# A helical minibinder against an Enterobacterales resolvase

The target is a resolvase/recombinase from Enterobacterales, possibly a single domain of the full protein. Its site is a largely helical surface, with some strand and loop, where nonpolar side chains lie among charged ones.

Target sequence: MALLGYARVSTSQQKLDIQIASLKQAGVREDRIFTDKMTGKTDDREGLKKLLARAERDDTIICTKMDRLGRNTADMIKIVDNCYKKGIPLRFLDNHLSTEGIAESI

Starting binder, 84 residues: NDDMARWFAIFFLIVEAEFKEFAENIEDDEELEREFEEYIEEAAYDMLEELEKEHGVPPDEEVVQRLIREGKKLLKKLMKKYRQ

Predicted starting complex, target first:
Amino acid sequence: MALLGYARVSTSQQKLDIQIASLKQAGVREDRIFTDKMTGKTDDREGLKKLLARAERDDTIICTKMDRLGRNTADMIKIVDNCYKKGIPLRFLDNHLSTEGIAESI
Amino acid sequence: NDDMARWFAIFFLIVEAEFKEFAENIEDDEELEREFEEYIEEAAYDMLEELEKEHGVPPDEEVVQRLIREGKKLLKKLMKKYRQ
Repeated sequence: MALLGYARVSTSQQKLDIQIASLKQAGVREDRIFTDKMTGKTDDREGLKKLLARAERDDTIICTKMDRLGRNTADMIKIVDNCYKKGIPLRFLDNHLSTEGIAESI
Repeated sequence: NDDMARWFAIFFLIVEAEFKEFAENIEDDEELEREFEEYIEEAAYDMLEELEKEHGVPPDEEVVQRLIREGKKLLKKLMKKYRQ
């Protein structure tokens, strides 16, 4: 079981550093934090691709906000659903939400 | 049934997560509620369009309207929770 982190910004390194600090404070090792700096096509999310390829059952993915994962609602649903089916919990620090609440809602 | 229930649960998780962002950027309560209702409607149609692509099942308008109605009920709870 490992904690993996994801951080993404469109422009600001300062905003990226803030997300990284939050992830470290939540217990994520720096070498397990994956980042993207640009938005757009799927090629712009190389950090997310590497994270999802590395994540295994019972690993936990931590982000500050959910909108860091997806470009739109459908994209976010697909990513969350895929992680849920693989048994990979997602946690969103700023919202105090996790996909563990989905199990209780079903 | 299980796939649909899971996608509904994910939808409402997303709605709650996105509401906090909207609330941080919109000070006026009436504007926040109006803008987020539009978001809920767009998100509901987007989700069901994606369900059609993934599973080949045409969206049922009654299902869409139920999803929107439940999302708007959640919005009222979120307004109370975050706009004290």

The binder faces the site with its first two helices. Each variant is made from the incumbent, the best design so far, and compared with it. All structures here, and all verdicts on whether binding rises, falls or holds, come from computation rather than measurement.

## W7F

Binder W7, in helix 1, lies against target I77 and D81 and hydrogen-bonds to the latter. With phenylalanine the design ranks about the same, and the incumbent stays. F7 touches only D81 and cannot donate a hydrogen bond, so that bond appears dispensable.

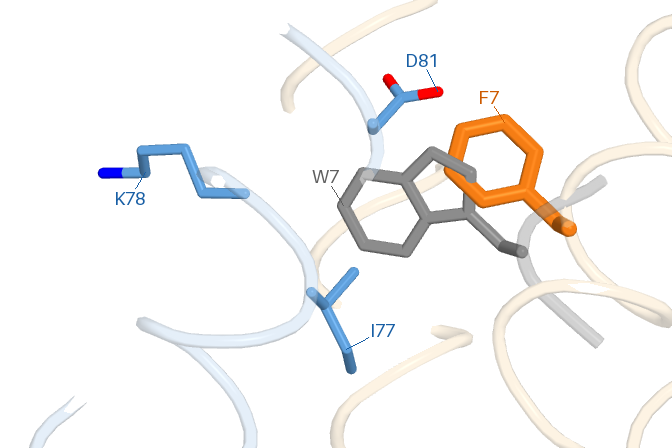
W7F beside target I77, K78 and D81, with the old side chain in gray, the new in orange and target residues in blue. Only one of the repeated predictions is pictured each time, with dashes for its possible hydrogen bonds; the text follows the consensus of the predictions, so the two can differ.

## A43Y

Binder A43, in helix 2, rests on target T73. Tyrosine is predicted to impair binding severely and is dropped. The variant yields no reliable bound structure, so crowding where the helices meet is only a plausible explanation.

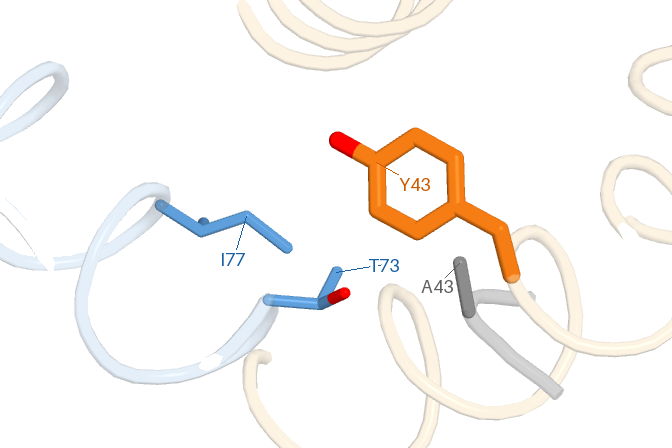
A43Y with target T73 and I77.

## E18M

Binder E18, in helix 1, grazes target D67 and M76. Methionine is computed to be favorable, and this variant becomes the incumbent. M18 makes the same faint contacts, so the benefit may come from removing a negative charge near an aspartate and a nonpolar side chain.

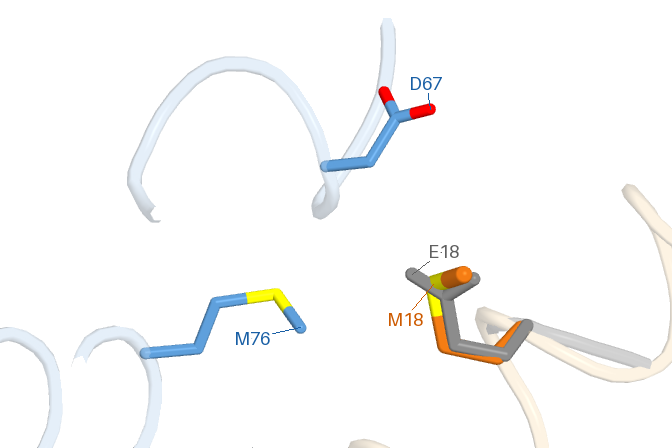
E18M with target D67 and M76.

## R6Q

Binder R6, in helix 1, forms a salt bridge with target D81 and touches Y84, K85 and I106, despite sharing the lysine's charge. The glutamine variant ranks worse, so arginine stays. Q6 still reaches Y84 and I106 but offers D81 only a neutral hydrogen bond. The ion pair probably outweighs any repulsion from K85.

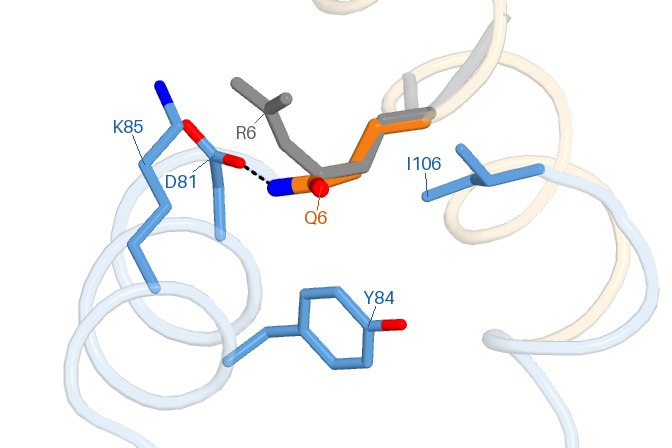
R6Q with target D81, Y84, K85 and I106.

## K20N

Binder K20, in helix 1, hydrogen-bonds to the backbone of target D94. Asparagine leaves predicted binding essentially unchanged and is not adopted. The shorter N20 only brushes target N95, suggesting that the lysine's bond contributes little.

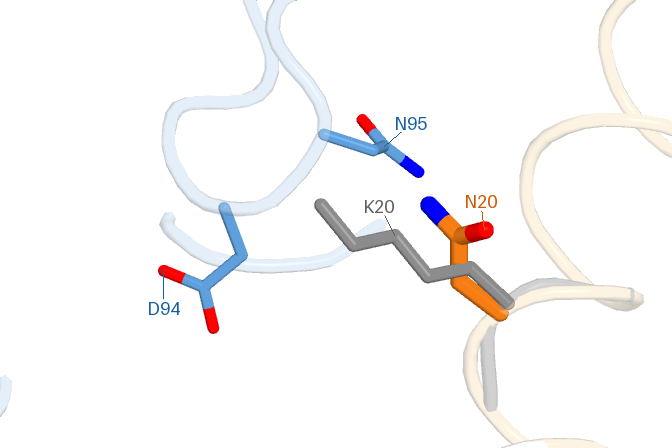
K20N with target D94 and N95.

## H55G

Binder H55, in helix 2, has only glancing contact with target D81 and K85. Glycine is computed to be unfavorable and is discarded. G55 has no lasting target contact, and binder R6 and E54 lose packing against target D81 and K78. Glycine's flexibility may loosen this part of the helix.

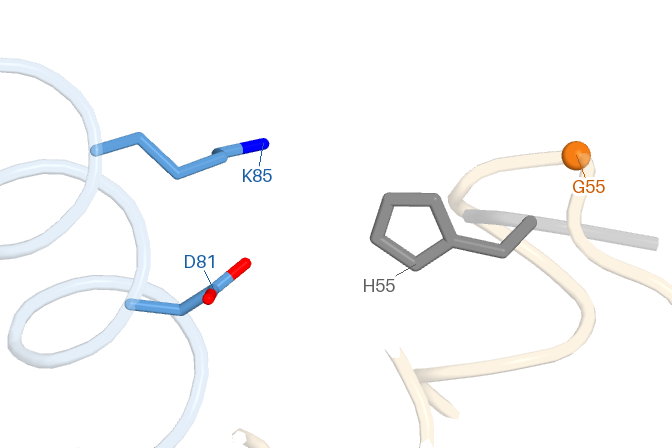
H55G with target D81 and K85.

## E54Q

Binder E54, in helix 2, leans on target K78. The glutamine variant ranks level with the incumbent, which stands. Q54 keeps the contact, so a negative charge seems unnecessary here.

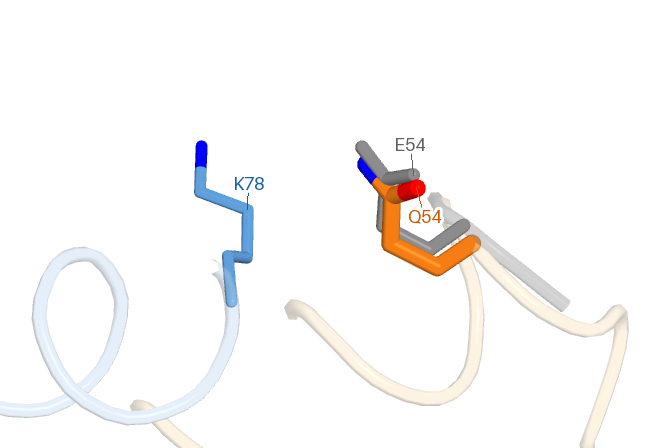
E54Q with target K78.

## H55W

Binder H55, at the fringe of target D81 and K85, now becomes tryptophan. The edit is computed to be neutral, and histidine remains. W55 skims the same residues. Together with the glycine result, this suggests that having a side chain matters more than enlarging it.

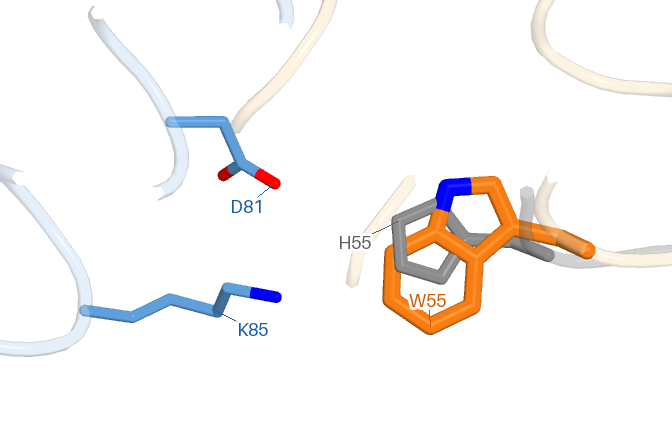
H55W with target D81 and K85.

## L13F + E27P

Binder L13, in helix 1, sits against target M66, L97 and T99, while binder E27 lies in a loop with no sustained target contact. The pair is predicted to improve binding, and both edits enter the incumbent.

F13 keeps the leucine's partners and adds target F92, S98 and I102. Binder M18 and E21 now meet M66, although E21 loses its salt bridge to target K65. The ring may fill a largely nonpolar hollow more completely, while P27, still clear of the target, may stiffen the loop. Neither edit is tested alone, so the credit cannot be divided.

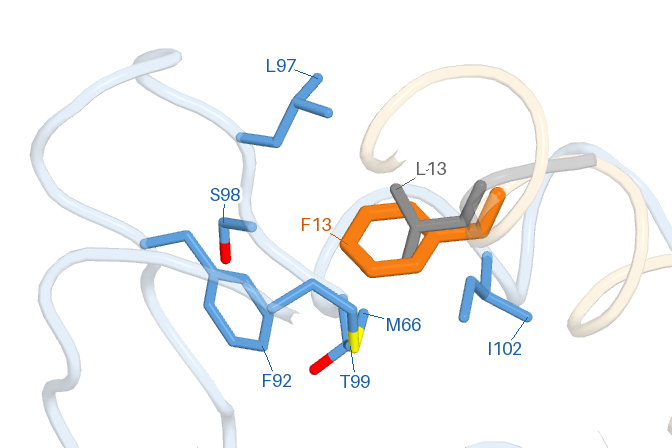
L13F with target M66, F92, L97, S98, T99 and I102.

## A17H

Binder A17, in helix 1, touches target M66. With histidine the design ranks far worse, and alanine is retained. H17 reaches target K65, M66, N95 and L97, hydrogen-bonding to N95 and the M66 backbone, but binder M18 and E21 lose their hold on M66. A bulky polar ring probably disrupts a close fit, at a cost its new contacts cannot repay.

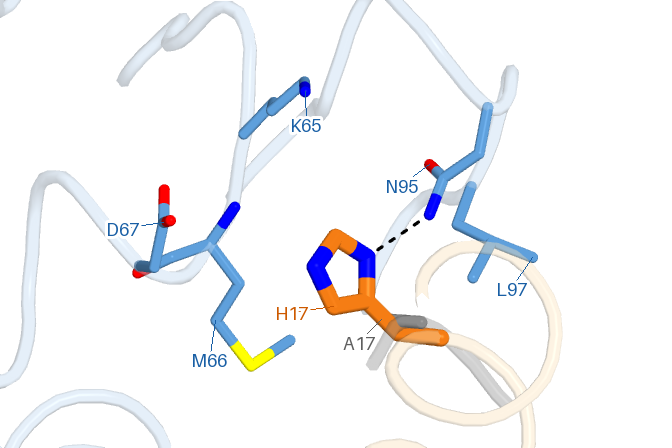
A17H with target K65, M66, D67, N95 and L97.

## E50Y

Binder E50, in helix 2, contacts target A74 and forms a salt bridge with K78. The tyrosine variant ranks better and takes over as incumbent. Y50 lies along target I77 and K78 and hydrogen-bonds to D81. Binder Y39 and D46 gain packing on target T73, while W7 loses I77 and K78. A ring covering nonpolar surface, tipped with a hydroxyl for the aspartate, apparently suits this spot better than an exposed ion pair.

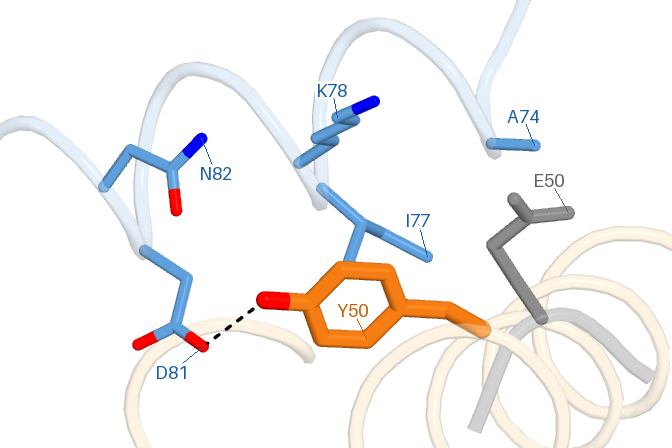
E50Y with target A74, I77, K78, D81 and N82.

## E16K + N25K

In helix 1, binder E16 rests against target L97, and binder N25 has no persistent partner on the target. Predicted binding holds about steady with the two lysines, and neither is kept. K16 largely slips off L97, while K25 forms a salt bridge with target D67. The effects may cancel, or both may be small.

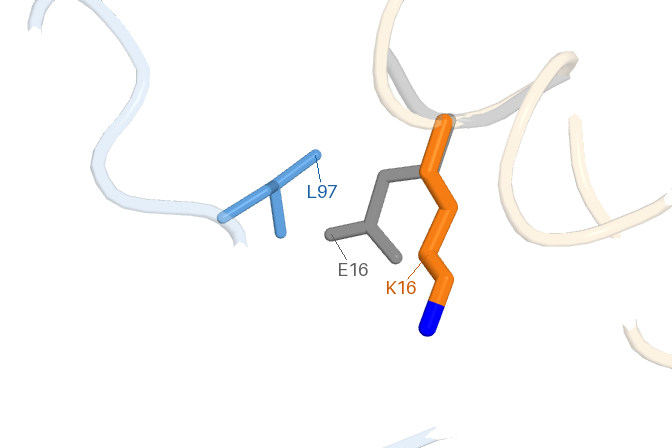
E16K with target L97.

## E42S

Binder E42, in helix 2, makes no steady contact with the target. Serine brings no appreciable change in rank, and the incumbent stands. S42 is also out of contact, which likely explains the indifference.

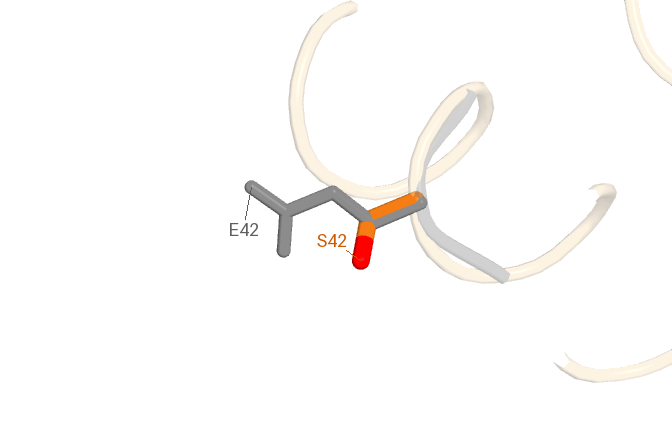
E42S, with no target residue near enough to be drawn.

## R6H + D46S

Binder R6 pairs with target D81 and touches Y84, K85 and I106; binder D46, in helix 2, meets target T73 and A74. Together the edits are predicted to impair binding, and both are dropped. S46 keeps its partners, whereas H6 retains only Y84 and a hydrogen bond to D81. Losing the salt bridge is the likelier cause, as with R6Q, though D46S may contribute.

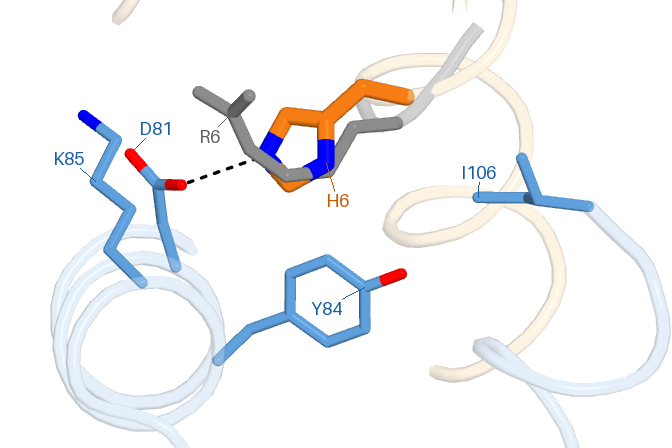
R6H with target D81, Y84, K85 and I106.

## D29P

Binder D29, in helix 2, lies away from the interface. The proline variant ranks alongside the incumbent without replacing it. P29 also stays off the target, and the helix seems to tolerate its rigid backbone here.

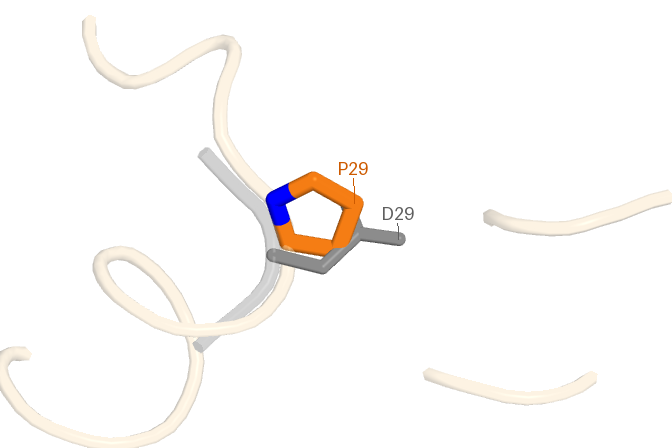
D29P, with no target residue within drawing range.

## F13Y

Binder F13 nestles among target M66, F92, L97, S98, T99 and I102. Tyrosine is computed to be strongly unfavorable, so phenylalanine stays. Y13 touches the same residues, while binder E21 and Y39 lose packing against target M66 and T73. The added hydroxyl is probably buried without a partner, or crowds a hollow that accepts leucine and phenylalanine.

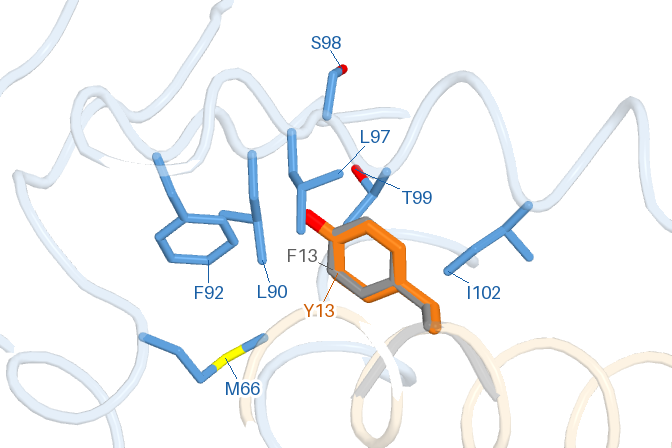
F13Y with target M66, L90, F92, L97, S98, T99 and I102.

## The final design

The best design carries L13F + E18M + E27P + E50Y. It ranks far better than the start, and its interface is predicted with confidence.

Final sequence: NDDMARWFAIFFFIVEAMFKEFAENIPDDEELEREFEEYIEEAAYDMLEYLEKEHGVPPDEEVVQRLIREGKKLLKKLMKKYRQ

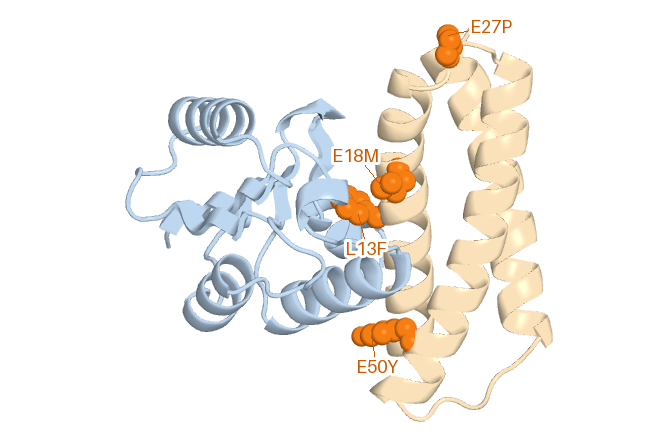
The final complex, with the target pale blue, the binder pale orange and side chains that differ from the start as orange spheres.

## What this target wants

The predictions favor a nonpolar center on binder helix 1, with F13 in the hollow around target M66, F92 and L97, and uncharged M18 against M66 and M76. Binder I10, I14 and M47 cover target V80, M76 and I77, though no variant tests them.

Beside this center, target D81 is a polar anchor. The preferred binder partners are arginine at 6, for a salt bridge, and tyrosine at 50, which combines a hydrogen bond with packing along target I77 and K78.

The predictions also favor keeping binder positions 17 and 43 small, and disfavor a hydroxyl on the ring at 13, loss of the arginine at 6 and glycine at 55. Positions 7, 20, 29, 42 and 54 tolerate the edits tried. Additional contacts alone do not ensure better predicted binding: a side chain must also suit the space and polarity around it.